# Mutating a nanobody against a ParB/Sulfiredoxin domain protein

The target, from a ParB/Sulfiredoxin domain-containing protein of leotiomyceta: MTPKEPYLLGLVRIRLANLKPDPMKHIQTAKVDQLVEGFRKFGCGNDINKHAIPALMDRASFRDALAQAGIQSFSLCDVEEGSQLLSLPDTEKLAILYGEHRLEAARRHLPADNRWWLVKVYDRSRFNKIHENQTW

The starting nanobody: QVQLQESGGGLVQPGGSLRLSCAASGTIYDIEGMGWYRQAPGKERELVASIFGRYLTAYAESVEGRFTISRDNVKNTLYLQMNSLKPEDTAMYYCRDEETESWGQGTQVTVSS

Here is the predicted structure of the unmutated complex.
């Protein structure tokens, strides 16, 4: 079943260098160590849809990146089409919605020439922080 | 493996309110993202609201300002407060764990004029 997600822009492979963890997220070293060991024993599954990391990107920037890569946007929402690597400038950072421990473990595990993860790219403009006494 | 059970649906008049609940069991404190979806007869299931972590939310335009998603991590419960209900909101409502892609069984909301 493929639900309609109006703020989901696509499903693509993105290099880890273009992903930005939440700076307020506390990273537990023990959790990262467990993930790295699991990746070593069983594989990391960086291309599996269940393991995709959700991240935010400006809609126009995503559209421009797809156009430069020649990738048709309608094919990015299907499970079979999450195989495309979207090359982004080094300065482009996508804030991830979760998966900080997985991202750190992947950075340690994956070889330098193949460091990417499958990412669900969401429209940044559709997300809001619930108000508290702290800002994001 | 997470198990999800929705409740709180029912029949209401236009302009009324309902609060849906989704009780989660299993690996609860590892749930980083949750969503509410709805499906009207003959339509695709569509995302209504998402919450990631404790405080980052997104809403479908059709419900923005009327619906509020929240969660209680102590009770491991996801909520959807639905105000100013319209006949167009009539649907089966489902909660989903976005990471495992697990679904609940659904709870019916009917708004009849």
């Amino acid at each position: 079943m493929t639900p309609k997600e109006p703020y989901l822009l696509g499903l693509v492979r993105i290099r880890l260098a273009n992903l930005k963890p939440d700076p307020m997220k506390h990273i537990q070293t023990a959790k990262v160590d467990q993930l790295v060991e699991g990746f070593r024993k069983f594989g990391c599954g960086n291309d599996i849809n269940k393991h995709a990391i959700p991240a935010l990107m400006d809609r126009a920037s995503f559209r421009d990146a797809l156009a430069q890569a020649g990738i048709q946007s309608f094919s990015l929402c299907d499970v079979e089409e999450g195989s495309q690597l979207l090359s982004l400038p080094d300065t482009e950072k996508l804030a991830i919605l979760y998966g900080e421990h997985r991202l750190e473990a992947a950075r340690r595990h994956l070889p330098a020439d193949n460091r990417w993860w499958l990412v669900k790219v969401y429209d940044r403009s559709r997300f809001n922080k619930i108000h508290e006494n702290q800002t994001w | 493996q997470v198990q999800l059970q929705e409740s709180g649906g029912g029949l209401v008049q236009p302009g009324g309110s309902l609060r849906l609940s989704c009780a989660a069991s299993g690996t609860i404190y590892d749930i980083e993202g949750m969503g509410w979806y709805r499906q009207a007869p003959g339509k695709e299931r569509e995302l209504v609201a998402s919450i990631f972590g404790r405080y980052l939310t997104a809403y479908a335009e059709s419900v923005e300002g009327r619906f509020t998603i929240s969660r209680d991590n102590v009770k491991n419960t996801l909520y959807l407060q639905m105000n100013s209900l319209k006949p167009e909101d009539t649907a089966m409502y489902y909660c989903r764990d976005e990471e495992t892609e697990s679904w609940g069984q659904g709870t019916q909301v009917t708004v009849s004029s």

Residues are numbered sequentially along each chain, not by an antibody scheme. The binder's CDR2 loop lies against target Leu97, Tyr98 and the stretch from Arg126 to Ile130. CDR1 reaches target Lys25, CDR3 reaches target Arg102, and the framework meets the target's N-terminal segment.

All structures and effects on binding are computed judgments of a modelled interface, not measurements. Each mutant is made from the running best and compared with it.

## 1. Positions 32 and 33

In CDR1, glutamate 32 and glycine 33 both go to phenylalanine. Glu32 forms a salt bridge with target Lys25 and rests on target Tyr98, which Gly33 grazes. Should these mutations be adopted, the target is predicted to be held far more weakly. No reliable pose emerges, perhaps because two rings cannot fit here.

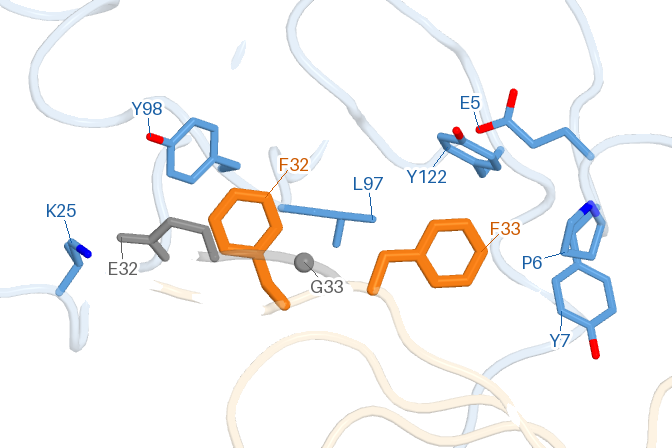
Phenylalanines 32 and 33 near target Lys25 and Tyr98, with old side chains gray, new ones orange and target residues blue. In every panel, a dashed line is a polar contact in that particular model; the text follows the consensus of the predictions, so the two can differ.

## 2. Positions 32 and 58

Glutamate 32 goes to aspartate, and alanine 58, which touches target Tyr7 and Phe127, to proline. The computed effect on binding is neutral, so neither is kept. Asp32 preserves the salt bridge but sits near the like-charged target Glu100, while Pro58 meets target Tyr7 and Arg126. The pose shifts, and new CDR contacts may offset lost framework hydrogen bonds.

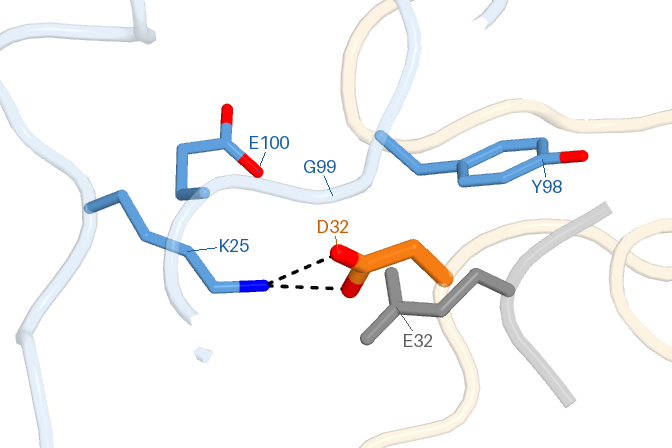
Glutamate 32 to aspartate, with target Lys25, Tyr98 and Glu100.

## 3. Position 56

The binder is changed by mutating leucine 56, which lies against target Phe127, Asn128 and Lys129, to isoleucine. The predicted result is enhanced binding, and this becomes the running best. Ile56 contacts target Leu97 and Phe127, a wholly hydrophobic pairing that may suit it better, although some polar contacts elsewhere are lost.

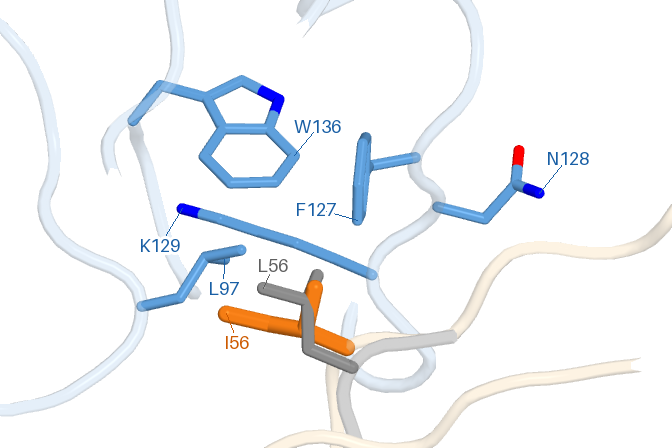
Leucine 56 to isoleucine, with target Leu97 and Phe127 to Lys129.

## 4. Positions 57 and 59

Threonine 57 and tyrosine 59 both go to aspartate. Thr57 shares a backbone hydrogen bond with target Asn128 and touches target Ile130; Tyr59 makes backbone hydrogen bonds to target Tyr7 and Arg126. According to the prediction, the binder becomes far worse at holding the target. It finds no dependable pose, possibly because carboxylates are costly to bury against this partly hydrophobic stretch.

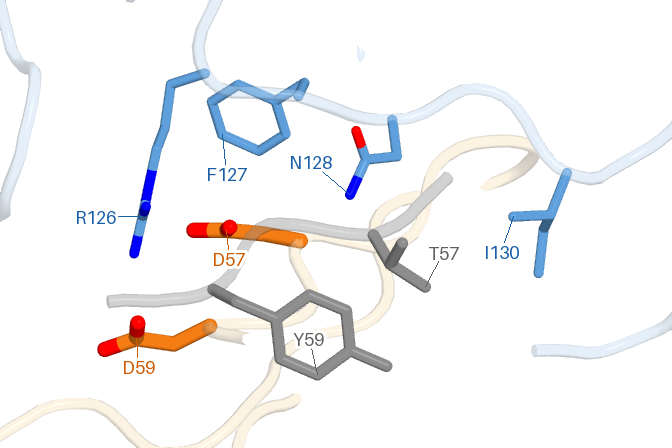
Aspartates 57 and 59, with target Arg126, Phe127, Asn128 and Ile130.

## 5. Positions 56 and 58

Isoleucine 56, against target Leu97 and Phe127, goes to tryptophan, and alanine 58, against that same Phe127, to leucine. The mutant should bind more avidly in the model, and it becomes the running best. Trp56 spans target Leu56, Leu97 and Phe127 to Lys129, while Leu58 reaches target Tyr7, Arg126 and Phe127. Both probably bury more nonpolar surface, though their shares cannot be separated.

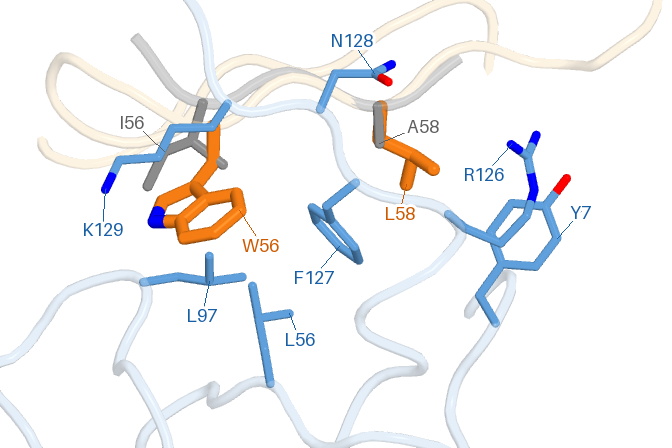
Tryptophan 56 and leucine 58 among target Tyr7, Leu56, Leu97 and Phe127.

## 6. Position 57

Threonine 57, beside target Asn128 and Ile130, goes to valine. With this mutation, the target is expected to be held about equally tightly, and the running best stands. Val57 keeps the backbone bond and touches both residues, so the hydroxyl seems dispensable.

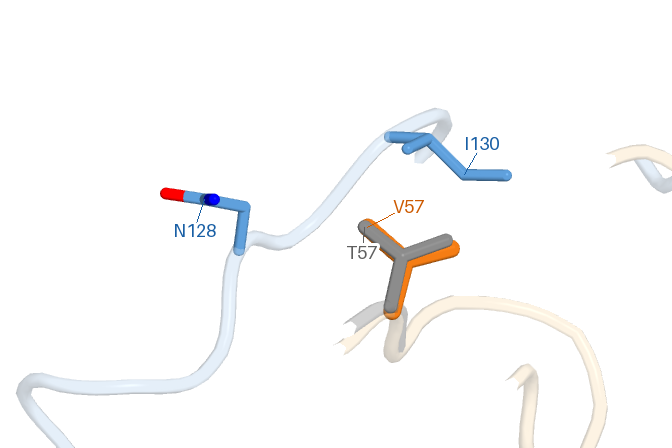
Threonine 57 to valine, with target Asn128 and Ile130.

## 7. Positions 52 and 99

Phenylalanine 52, against target Leu97, Tyr98 and Phe127, goes to valine. Glutamate 99, which touches target Tyr98 and pairs with target Arg102, goes to glutamine. The pair has essentially no predicted effect and is not kept. Val52 reaches only target Leu97, and Gln99 loses the salt bridge. New contacts, including a salt bridge from binder Arg54 to target Asp22, may compensate.

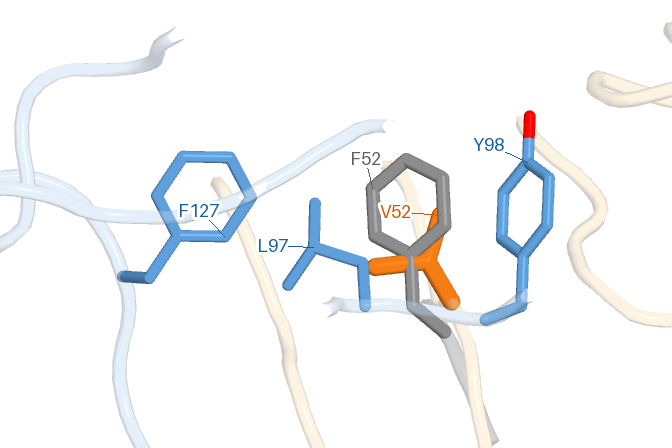
Phenylalanine 52 to valine, with target Leu97, Tyr98 and Phe127.

## 8. Positions 57 and 58

Threonine 57, beside target Asn128 and Ile130, goes to tyrosine, and leucine 58, against target Tyr7, Arg126 and Phe127, to phenylalanine. What follows in the model is impaired binding. Both rings keep the old partners, and Tyr57 adds target Lys129, so the contacts do not explain the decline.

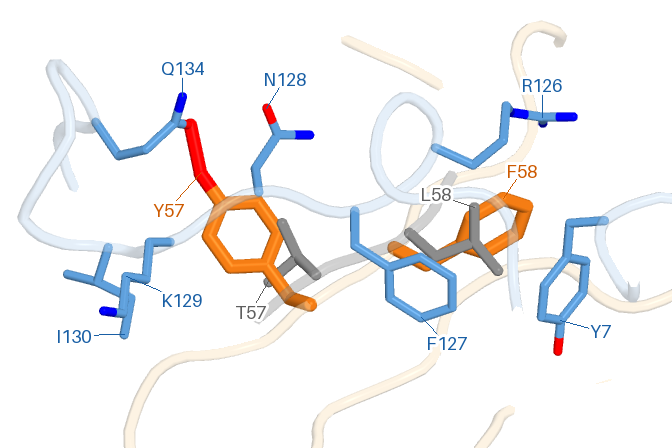
Tyrosine 57 and phenylalanine 58, with target Tyr7 and Arg126 to Ile130.

## 9. Positions 52 and 57

Phenylalanine 52, against target Leu97, Tyr98 and Phe127, goes to methionine, and threonine 57, beside target Asn128 and Ile130, to valine. The prediction makes this binder better at holding the target, and both mutations are carried forward. Met52 retains target Leu97 and Tyr98, Val57 keeps the old contacts, and binder Arg54 pairs with target Asp22. Since valine alone was neutral, methionine is implicated, alone or with it; its flexible chain may fit more easily than a ring.

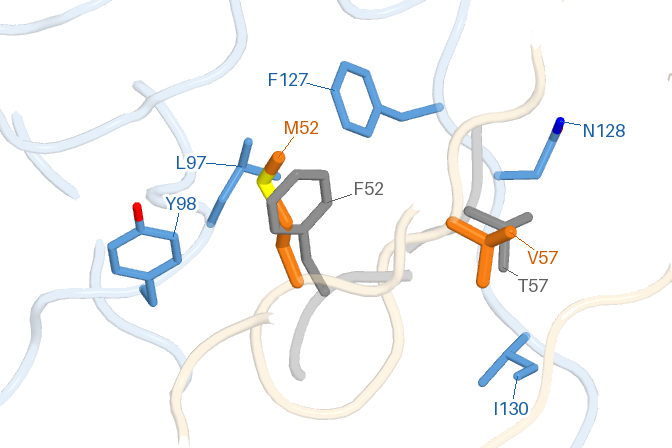
Methionine 52 and valine 57, with target Leu97, Tyr98, Asn128 and Ile130.

## 10. Positions 96 and 98

In CDR3, arginine 96 and glutamate 98, which only brush target Pro3 and Tyr98 respectively, both go to asparagine. This mutant is predicted to bind less avidly than the running best. Asn96 has no lasting contact, Asn98 remains marginal, and binder Arg45 loses its backbone bond to target Lys4. The effect may therefore be indirect.

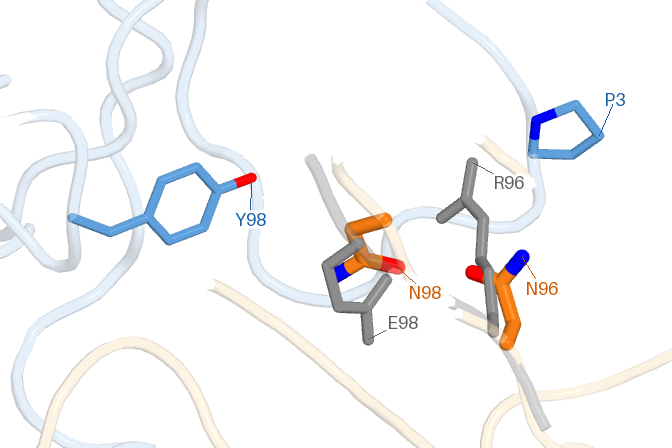
Asparagines 96 and 98, with target Pro3 and Tyr98.

## 11. Position 30

Aspartate 30, in glancing contact with target Lys31, goes to threonine. The target should be held about as tightly in the model, and the mutation is not kept. Thr30 has no persistent partner, suggesting a peripheral position.

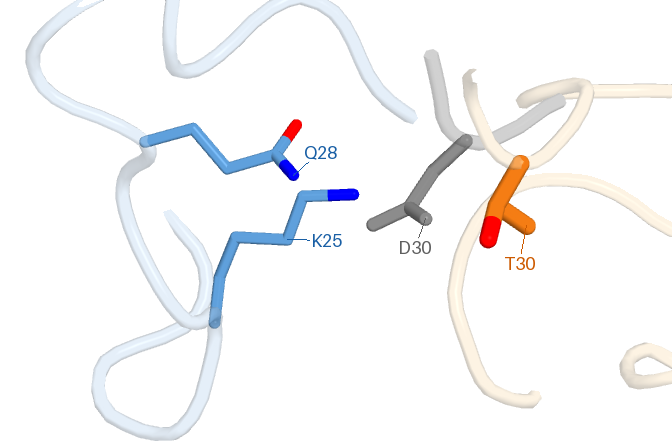
Aspartate 30 to threonine, with target Lys25 and Gln28.

## 12. Position 58

Leucine 58, against target Tyr7, Arg126 and Phe127, goes to proline. The computed effect is strongly unfavorable, with no trustworthy pose. Proline removes leucine's reach and constrains the backbone. It was tolerated in mutant 2, where it replaced alanine and the pose shifted, so its cost seems to depend on context.

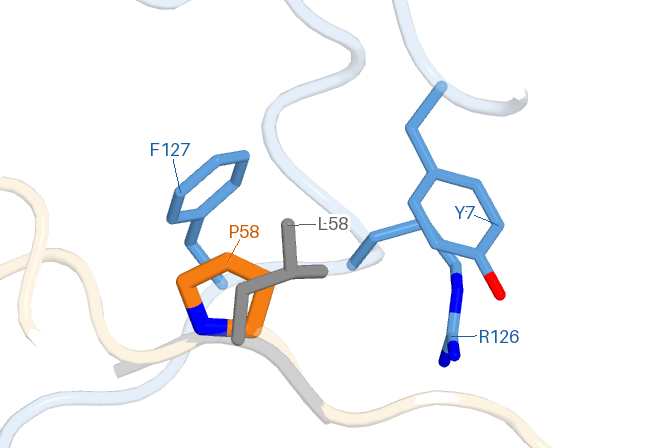
Leucine 58 to proline, laid onto the earlier pose, with target Tyr7, Arg126 and Phe127.

## 13. Positions 29 and 32

Tyrosine 29, hydrogen-bonded to target Gln34, goes to threonine, and glutamate 32, paired with target Lys25, to glutamine. No net effect on binding is predicted, and the running best stands. Thr29 loses contact, while Gln32 still rests on target Tyr98. Losing the salt bridge may be balanced by relief of repulsion from target Glu100.

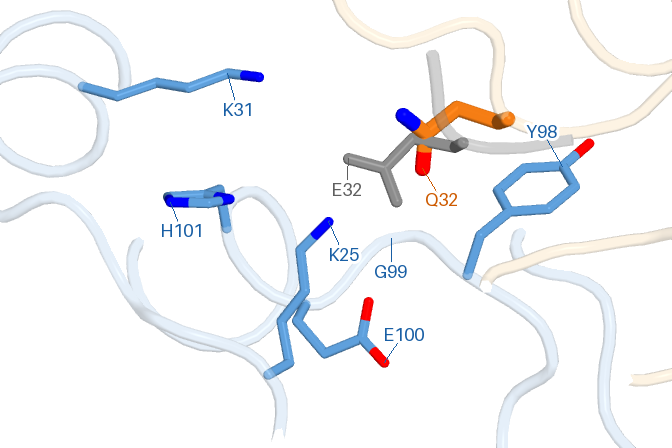
Glutamate 32 to glutamine, with target Lys25, Tyr98 and Glu100.

## 14. Positions 56 and 58

Tryptophan 56, spread across the patch around target Leu97 and Phe127, goes to glutamine. Leucine 58, against target Tyr7, Arg126 and Phe127, goes to methionine. According to the prediction, the binder is worse at holding the target. The pose shifts: Gln56 keeps only target Leu97 and Phe127, and Met58 trades target Arg126 for Pro6 and Tyr122. Reduced coverage at position 56 is a plausible cause.

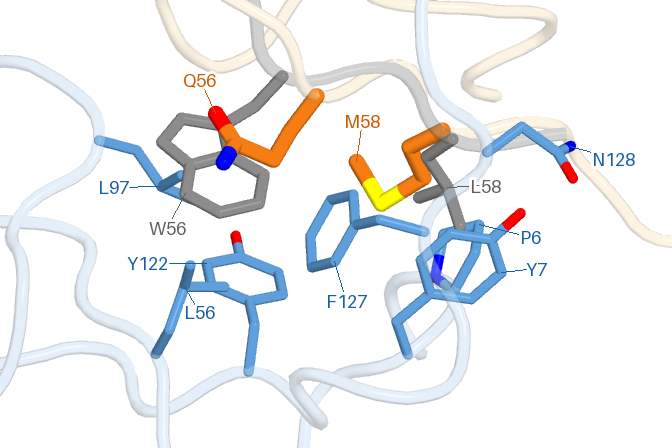
Glutamine 56 and methionine 58, with target Tyr7, Leu97, Tyr122 and Phe127.

## 15. Positions 52 and 54

Methionine 52, against target Leu97 and Tyr98, goes to valine, and arginine 54, paired with target Asp22, to lysine. The mutant is expected to bind far less avidly. Val52 keeps both partners, but Lys54 loses the salt bridge and merely skims target Ile130. Lysine may lack the necessary reach, though the smaller valine could also contribute.

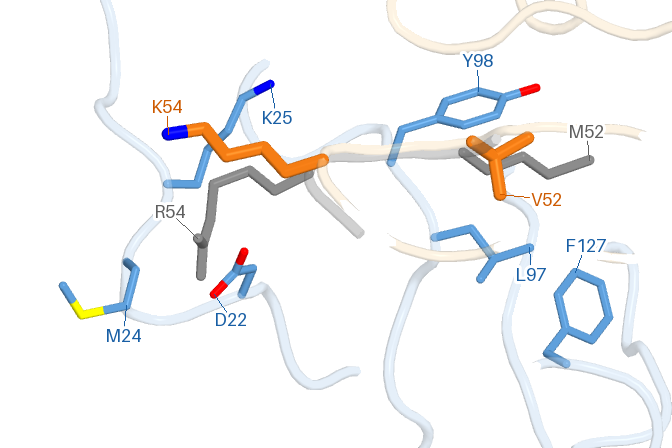
Lysine 54 and valine 52, with target Asp22, Leu97 and Tyr98.

## 16. Positions 32 and 56

Glutamate 32, paired with target Lys25, goes to aspartate, and tryptophan 56, covering the patch around target Phe127, to leucine. With these mutations, the target is predicted to be held far more weakly. Asp32 keeps its contacts, whereas Leu56 touches only target Lys129. This points to the loss of tryptophan, without isolating it.

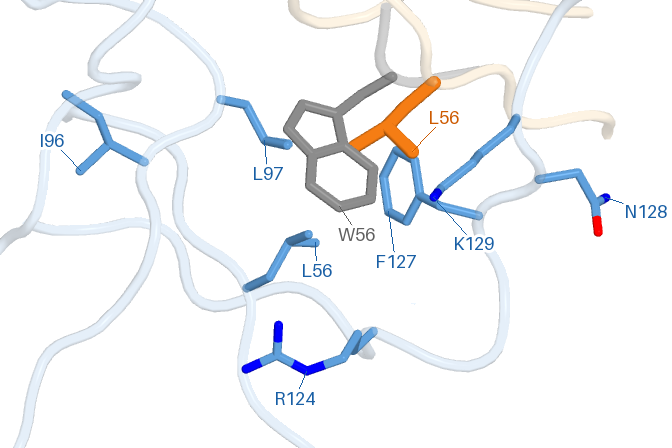
Tryptophan 56 to leucine, with target Leu56, Leu97, Arg124 and Phe127 to Lys129.

## 17. Positions 32 and 53

Glutamate 32, beside target Lys25 and Tyr98, goes to histidine, and glycine 53, whose backbone bonds to that of target Leu97, to tyrosine. The computed effect is highly unfavorable, and no credible pose results. A ring at position 53 may obstruct the close backbone approach, although histidine could share the blame.

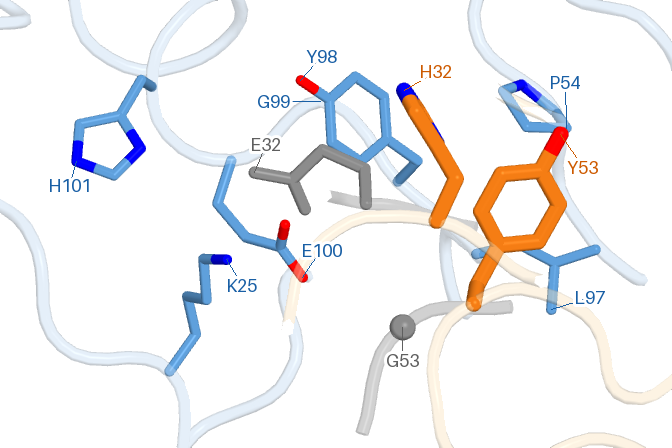
Tyrosine 53 and histidine 32, with target Lys25, Leu97 and Tyr98.

## 18. Positions 54 and 99

Arginine 54, paired with target Asp22, goes to tryptophan, and glutamate 99, paired with target Arg102, to phenylalanine. A large impairment of binding is predicted. Trp54 only grazes target Lys25 and Ile130, while Phe99 lies against target Tyr98 and Arg102. Both salt bridges vanish, and the rings apparently cannot make up for them.

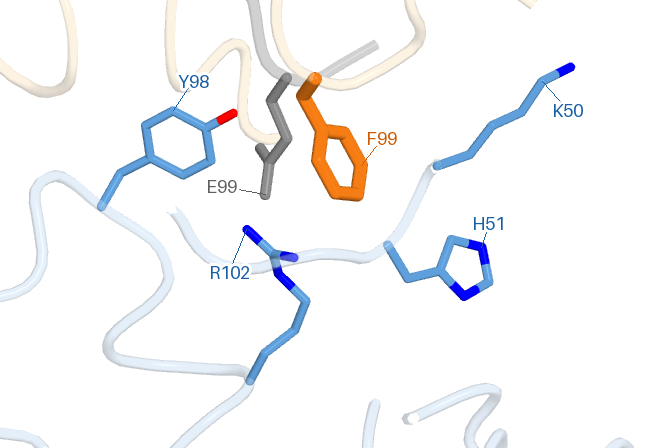
Glutamate 99 to phenylalanine, with target Tyr98 and Arg102.

## What the target wants

The best design is mutant 9: QVQLQESGGGLVQPGGSLRLSCAASGTIYDIEGMGWYRQAPGKERELVASIMGRYWVLYAESVEGRFTISRDNVKNTLYLQMNSLKPEDTAMYYCRDEETESWGQGTQVTVSS

It carries Met52, Trp56, Val57 and Leu58, all in CDR2. It is predicted to bind far better than the starting design, with moderate confidence in the modelled interface.

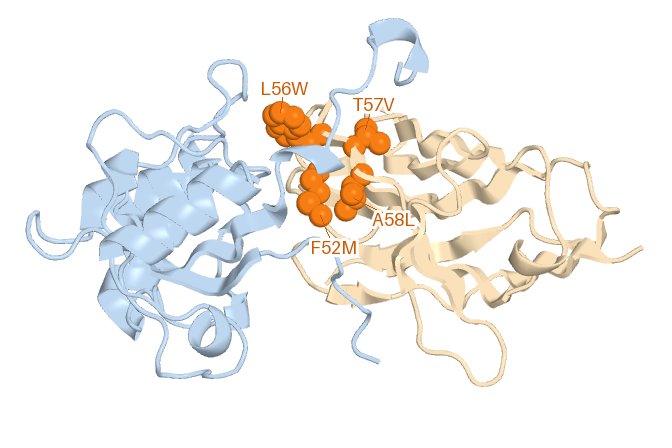
The final complex, with the target pale blue, the binder pale orange and the mutated side chains as orange spheres.

The predictions favor a hydrophobic CDR2 centered on target Leu97 and Phe127: broad tryptophan at position 56, leucine at 58 reaching target Tyr7, and flexible methionine at 52 against target Leu97 and Tyr98. Position 57 accepts threonine or valine, with its backbone bonded to target Asn128. They also favor keeping binder Gly53 close to target Leu97 and binder Arg54 paired with target Asp22, though neither was mutated alone.

Binder positions 29 and 30 appear tolerant, and glutamine can replace glutamate at 32 or 99 in the combinations tried. The predictions argue against shrinking Trp56 or replacing Leu58 with proline. On the evidence of paired mutations, they also discourage aspartates at 57 and 59, asparagines at 96 and 98, and new rings at 32, 33, 53, 54, 57, 58 or 99.